A phenylalanine sat midway along a strand of the target, a FAS1-like dehydratase domain-containing protein from Streptomyces, flanked by charged residues and histidines. That strand, with nearby helices and loops, formed the site for a 70-residue minibinder. No binder here was made or assayed; all structures and outcomes were computed.

Target: MSVPGEEDGRRAVFGPYVVEREKIREFAAAVGTADPAHTDPAAARALGHPDVLAPPTYLAVLAIRAEERLLRDLGAPADGAGTIHREERFVHHRPAYAGDELLVTVRLKDASRRAGREVVVLESAFRAADGSPVSTVTSTLLLPDRRGNDDKS

Starting binder: MNVLDLHPPPNARLEYVFRATRANRRETDDGVDVIEYDRARVRDADGRERTYRLDRPVIVIDRSRARRLR

Computed backbone of the complex, before any changes:
Amino acid sequence: MSVPGEEDGRRAVFGPYVVEREKIREFAAAVGTADPAHTDPAAARALGHPDVLAPPTYLAVLAIRAEERLLRDLGAPADGAGTIHREERFVHHRPAYAGDELLVTVRLKDASRRAGREVVVLESAFRAADGSPVSTVTSTLLLPDRRGNDDKS
Amino acid sequence: MNVLDLHPPPNARLEYVFRATRANRRETDDGVDVIEYDRARVRDADGRERTYRLDRPVIVIDRSRARRLR
């Protein structure tokens, strides 16, 4: 893991990502939410939203992509094999809506070892085109151990 | 009730925390990854917290499109 003095390599900015109504619809169906606010603008407006809103976990898709890119640059496995997504924390200042253009800043907040596994904390801060905060997604990952030689032969 | 049927009100802060204790990312037949958690804690704008047991994935990542665009 990187040491102090390399902190600029411990963050990256990605985007802009356009939040697409069709992607919201596909995600909502895949996670099994029945709330029409994710598919029907009139239903969303009846609840006080300007348009179809992303489900609460939607931005994790973008955050995990950003995390995987940063982790690859730091020499960690990027394919998710053996990685435990121990905790995902979402702080929403507002929903992401269809039509939003979001920038994400991902940074490595912490890296430690517990019981022989690397534990990393990554924070993805999403901002709208006008600079206002939308959400922060924080992931705590247990990365695979560097295994010994149990199955070498 | 699906915890994802809770939606934040406009302009109000809402926090979700999902936790899992074991391997929890798997690939489905459709070429997507799903991530499953054991429980969620949700804190609303009033500071009230509720905990939910989870019985389905809450994150779906479509890797098939990213692979085709390499």

The binder's first strand, from Leu14 to Ala20, paired backbone to backbone with the target's strand from Arg86 to His92, which included that phenylalanine, Phe90. Each candidate carried replacements in the parent, the best binder so far, and was compared with it.

When it came to Leu4 to Tyr with Ala12 to Gln, predicted binding stayed about where it was. In the binder's N-terminal loop, Leu4 had rested on the target's Val31 and Pro56; the tyrosine lay against the target's Thr33 instead. Binder Asn2 lost its backbone partners on the target, while Ile59 gained packing, perhaps an even trade. Position 12 only grazed the target either way.

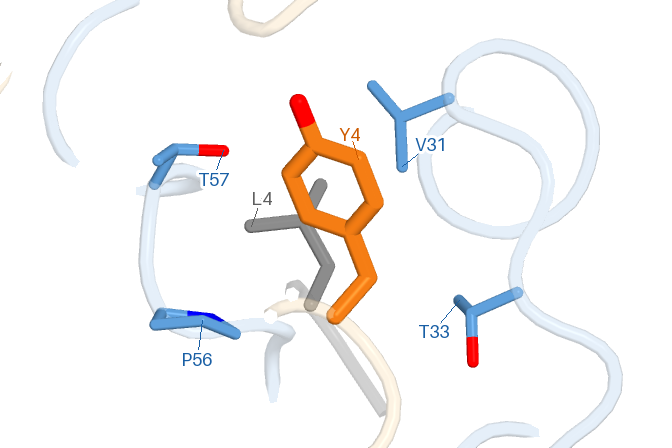
Leu4 to Tyr near target Val31, Thr33, Pro56 and Thr57, with the old side chain gray, the new one orange and target residues blue. These views use one predicted model apiece and draw its polar contacts as dashes; the discussion ignores those that don't recur across predictions.

Put simply, Arg25 to Asp made the binder stick less tightly in the prediction. This residue of the second strand still leaned on the target's His85, but its salt bridge to the target's Glu68 was gone. A short, negative side chain was probably a poor substitute for a long, positive one facing a glutamate.

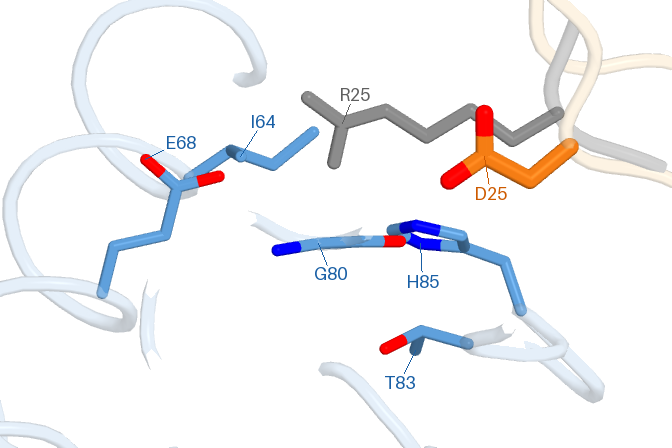
Arg25 to Asp near target Glu68, Gly80 and His85.

For Leu4 to Asn with Ala20 to Ser, the computed consequence was a gain, and this candidate became the parent. The asparagine kept the leucine's contacts, added packing on the target's Thr33, Pro55 and Thr57, and hydrogen-bonded to the side chain and backbone of Thr57. Its own backbone bonded to the target's Thr33 and His38. Ser20 paired with the target's Arg86 just as alanine had. A small amide satisfying polar groups in this niche seemed the likelier cause, although neither replacement was tried alone.

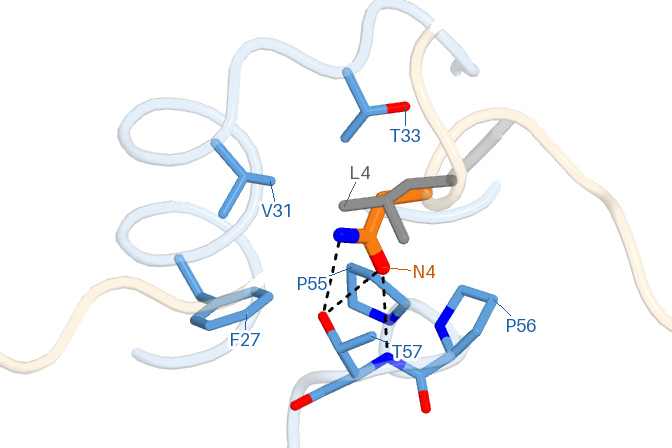
Leu4 to Asn among target Val31, Thr33, Pro55, Pro56 and Thr57.

Set against the parent, the variant with Arg13 to Val and Arg63 to Ile was predicted to bind more weakly. Val13, just before the first strand, hardly reached the target's Val91, where arginine had packed. In the C-terminal loop, Arg63 had formed a salt bridge with the target's Glu68 and a hydrogen bond to the backbone of its Asp79; isoleucine lay on the target's Glu26, Phe27 and Ala30 instead. That packing may not have repaid the lost contacts.

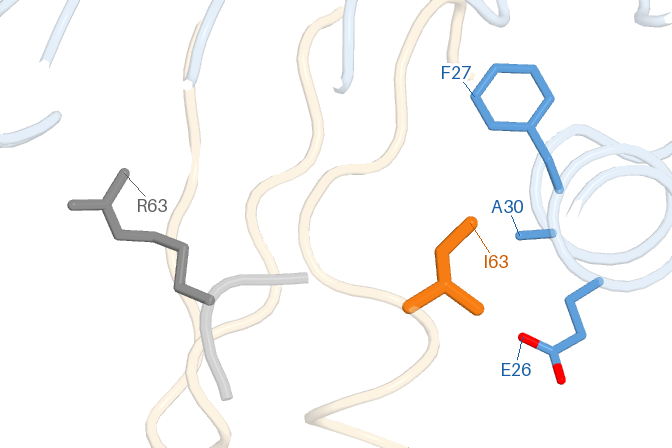
Arg63 to Ile near target Glu26, Phe27 and Ala30, with the old binder laid onto the new pose.

With Asn24 to Gln, modelled binding got far worse. Asn24, in the loop after the first strand, had packed on the target's His85 and hydrogen-bonded to its backbone. Glutamine, longer by a methylene, moved to the target's Gly82 and Ile84. Binder Ala23 picked up backbone pairing with His85, but Arg25 lost its hydrogen bond there. The shorter amide apparently fitted this loop better.

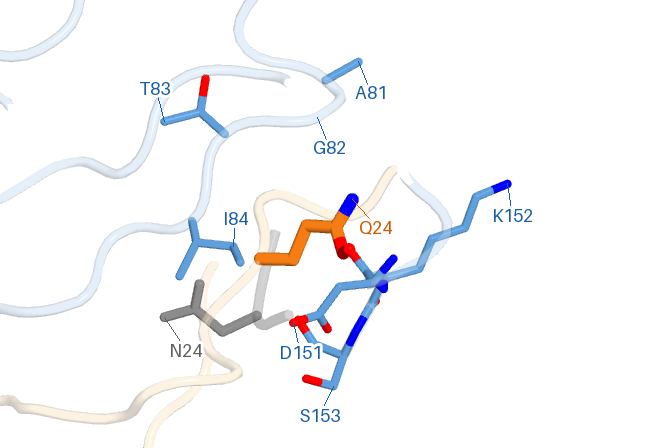
Asn24 to Gln near target Gly82, Thr83 and Ile84.

In short, Asn4 to Leu with Glu36 to Pro was expected to loosen the binder's hold greatly. Leucine touched the target's Val31, Pro56 and Thr57 but made none of the asparagine's hydrogen bonds. Position 36 had no steady target contact, yet proline could have distorted the third strand, and binder Asn24 did let go of the target's His85. Either replacement could have contributed.

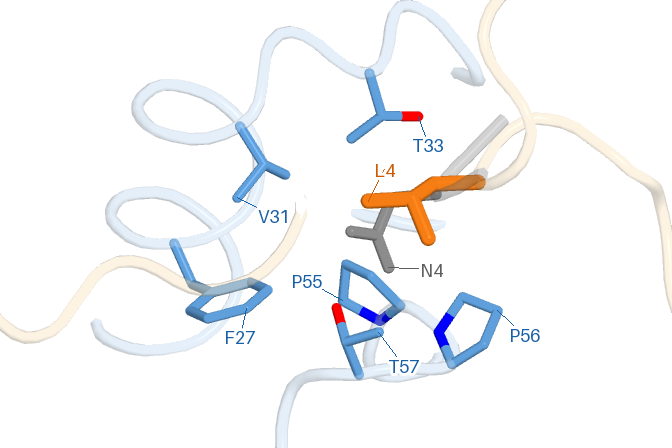
Asn4 to Leu among target Val31, Thr33, Pro56 and Thr57.

The predicted consequence of Leu14 to Lys was a gain, making this the new parent. Both residues met the target only through backbone pairing with its His92. In the N-terminal loop, binder His7 gained contacts with the target's Asp35 and His38, while Asn4 and Pro8 lost backbone hydrogen bonds. These mixed changes did not clearly explain the improvement.

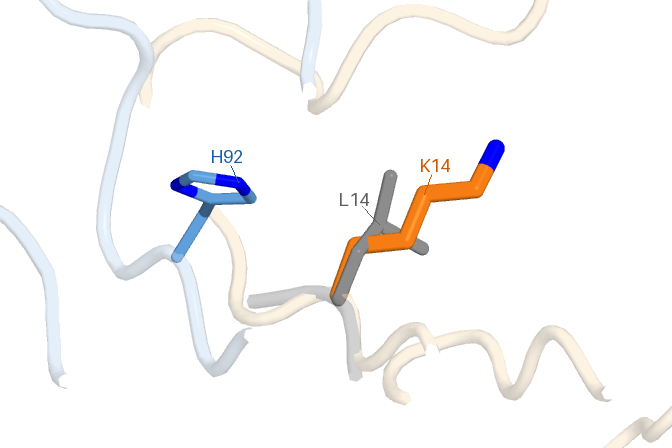
Leu14 to Lys beside target His92.

So, Tyr16 to Gly versus the parent: the variant bound far more weakly in the model. From the middle of the first strand, the tyrosine ring had covered the target's Pro56, Phe90 and His92. Glycine kept only the backbone pairing with Phe90. Removing the ring presumably uncovered a hydrophobic patch, and glycine's flexibility may also have loosened the strand.

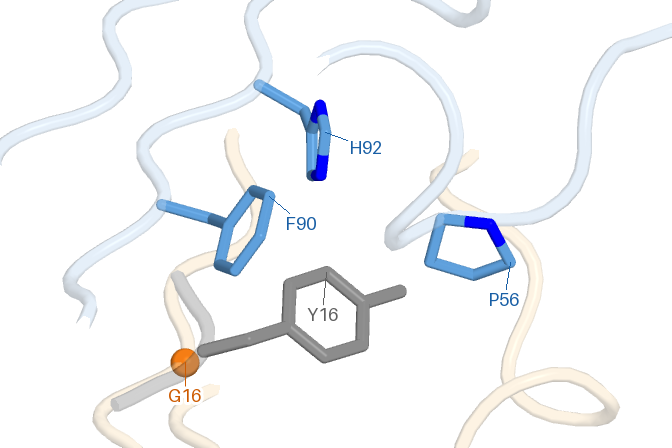
Tyr16 to Gly near target Pro56, Phe90 and His92.

As for Arg67 to Gln, predicted binding stayed much the same. Neither residue held a steady contact with the target, so the charge at this spot in the binder's tail appeared to matter little.

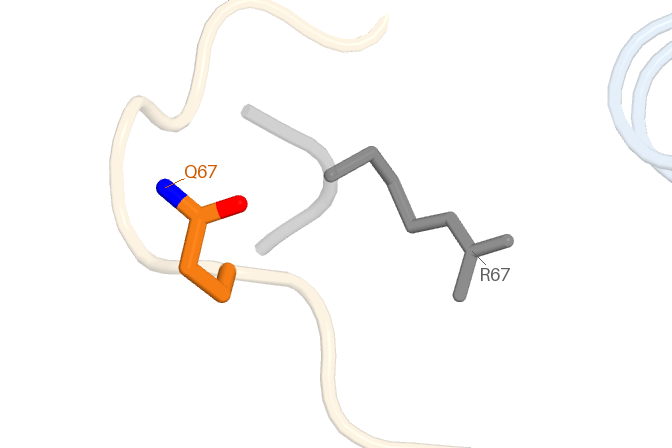
Arg67 to Gln, with the old binder laid onto the new pose and no target residue close enough to draw.

Put simply, Ala23 to Gln left the binder sticking about as before in the calculation. This loop alanine had only brushed the target's Ile84, and glutamine also brushed its Gly82 and Thr83. The extra length found no firm partner.

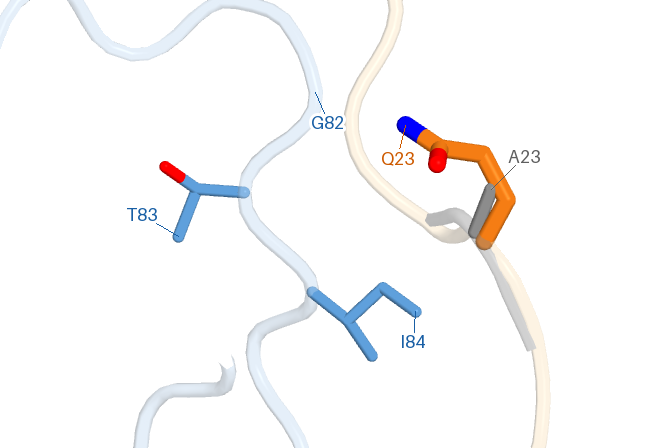
Ala23 to Gln near target Gly82, Thr83 and Ile84.

For Arg13 to Pro with Phe18 to Leu, the computed result was no real difference. Proline gave up the packing on the target's Val91. In the first strand, Leu18 lost touch with the target's Thr57 but retained packing on its Phe90 and backbone pairing with its Glu88. A smaller hydrophobic side chain seemed sufficient here.

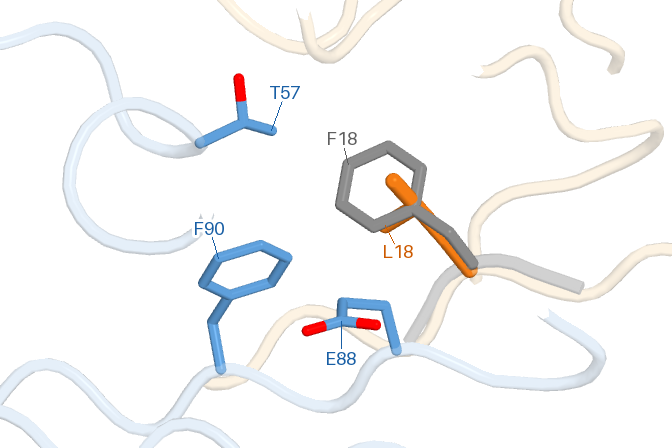
Phe18 to Leu near target Thr57, Glu88 and Phe90.

Compared with the parent, the variant with Asn24 to Gln and Arg65 to Tyr was predicted to bind more weakly. Glutamine again left the target's His85, scarcely reaching its Thr83, and binder Arg25 lost hold of His85 too. Tyr65, in the tail, made a new hydrogen bond to the target's Lys23. The disturbance around His85 was the more plausible cause, given how Gln24 had fared alone.

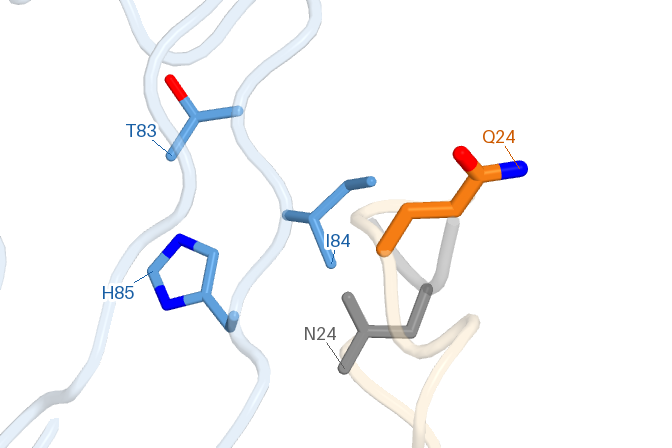
Asn24 to Gln near target Thr83, Ile84 and His85.

When it came to Tyr37 to Phe, modelled binding hardly moved. The ring, in a loop after the third strand, still lay on the target's His85 and Glu88, while the hydrogen bond to Glu88 disappeared with the hydroxyl. That bond appeared dispensable.

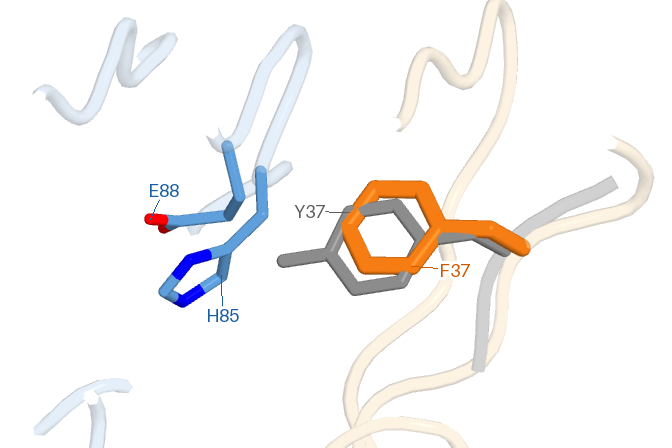
Tyr37 to Phe against target His85 and Glu88.

In brief, Asn24 to Gln with Val58 to Pro was expected to leave the binder's grip about unchanged. Gln24 traded the target's His85 for its Ile84. Pro58, in the sixth strand, kept the backbone hydrogen bond to the target's Thr57 but lost the packing there. Binder Ala23 and Tyr37 gained bonds to the His85 backbone, possibly compensating, though the contacts did not settle why glutamine was tolerated this time.

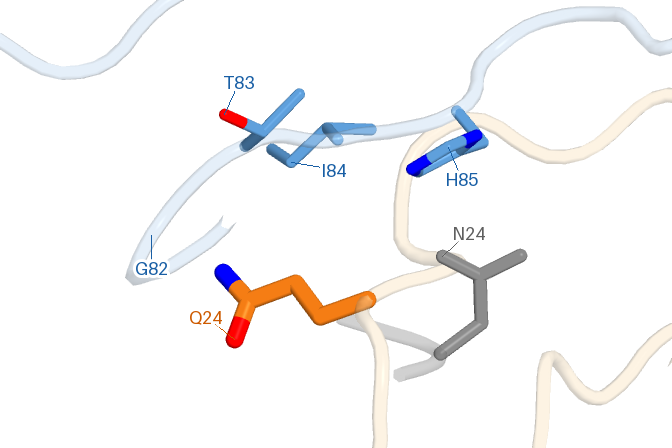
Asn24 to Gln near target Gly82, Thr83, Ile84 and His85.

The predicted effect of Phe18 to Leu with Ile61 to Leu was likewise negligible. Leu18 again held the target's Phe90 and released its Thr57. Leu61, in the sixth strand, stayed on the target's Ile64 and also reached its Val61. Both positions remained hydrophobic, which probably preserved the useful packing.

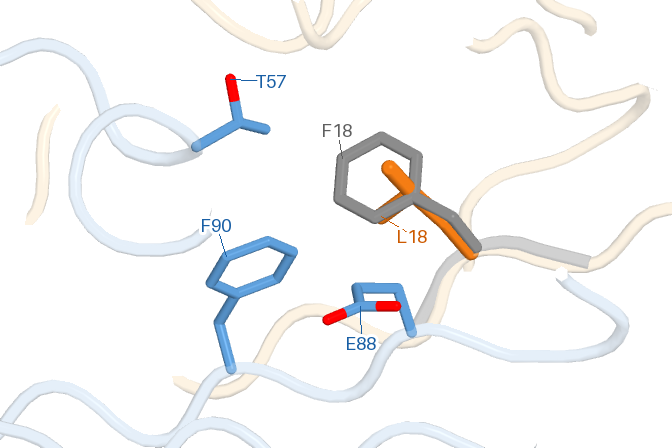
Phe18 to Leu beside target Thr57, Glu88 and Phe90.

So, Val3 to Ile versus the parent: the two bound about equally in the model. Either side chain merely skimmed the target's Pro56 from the N-terminal loop, leaving the added carbon little to bury.

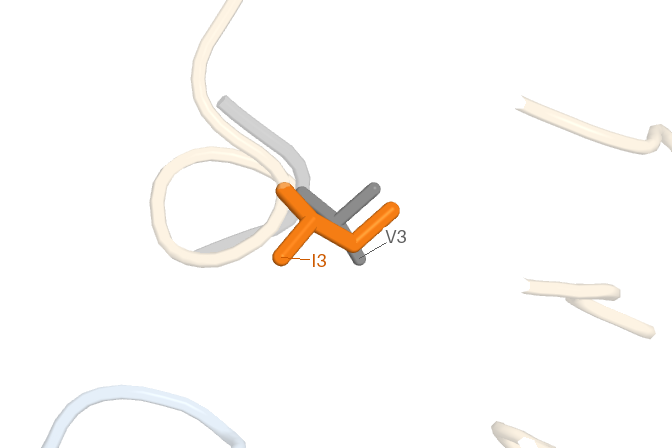
Val3 to Ile, with no target residue close enough to draw.

With Glu15 to Arg, predicted binding stayed roughly where it was. This first-strand residue exchanged a salt bridge with the target's Arg89 for a like-charge encounter, while still packing on its Val91. Surface salt bridges compete with water and can be worth little, which may explain the tolerance.

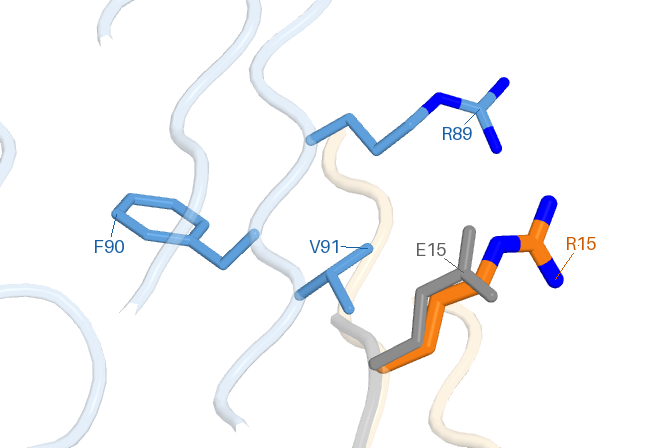
Glu15 to Arg near target Arg89, Phe90 and Val91.

Put simply, Phe18 to Leu with Asn24 to Gln made the binder stick less tightly in the prediction. Leu18 lost the target's Thr57, Gln24 moved from the target's His85 to its Ile84, and binder Arg25 lost its hydrogen bond to His85. Since Leu18 had been tolerated in other pairings, the glutamine was the stronger suspect.

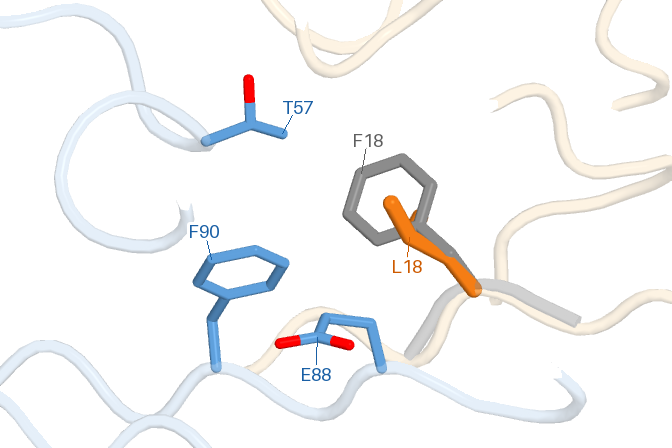
Phe18 to Leu next to target Thr57, Glu88 and Phe90.

The best design overall carried Leu4 to Asn, Ala20 to Ser and Leu14 to Lys. It was predicted to bind far better than the starting binder, with a confidently modelled interface.

Final binder: MNVNDLHPPPNARKEYVFRSTRANRRETDDGVDVIEYDRARVRDADGRERTYRLDRPVIVIDRSRARRLR

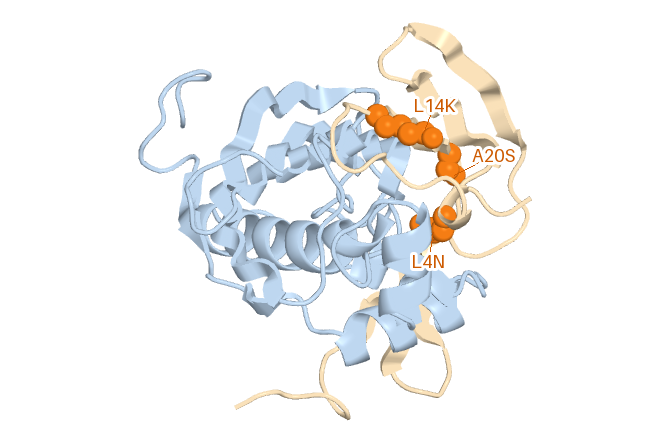
The whole final complex, with the target pale blue, the binder pale orange and side chains that differ from the start as orange spheres.

The predictions favored a binder strand paired along the target's Arg86 to His92, with a large ring at binder position 16 covering the target's Pro56, Phe90 and His92, and a hydrophobic residue, phenylalanine or leucine, at 18. They favored a small hydrogen-bonding amide at binder position 4, beside the target's Thr57, although that replacement was never isolated. Around the target's His85 and Glu68, they preferred asparagine at binder position 24 and arginine at 25. Lysine was favored over leucine at 14, for unclear reasons.

The replacements to avoid, by these predictions, were glycine at binder position 16, aspartate at 25 and, in most settings, glutamine at 24, along with the pairs Leu4 with Pro36 and Val13 with Ile63. The charge at binder position 15, the hydroxyl at 37 and the modest changes tried at 3, 23 and 67 made little computed difference.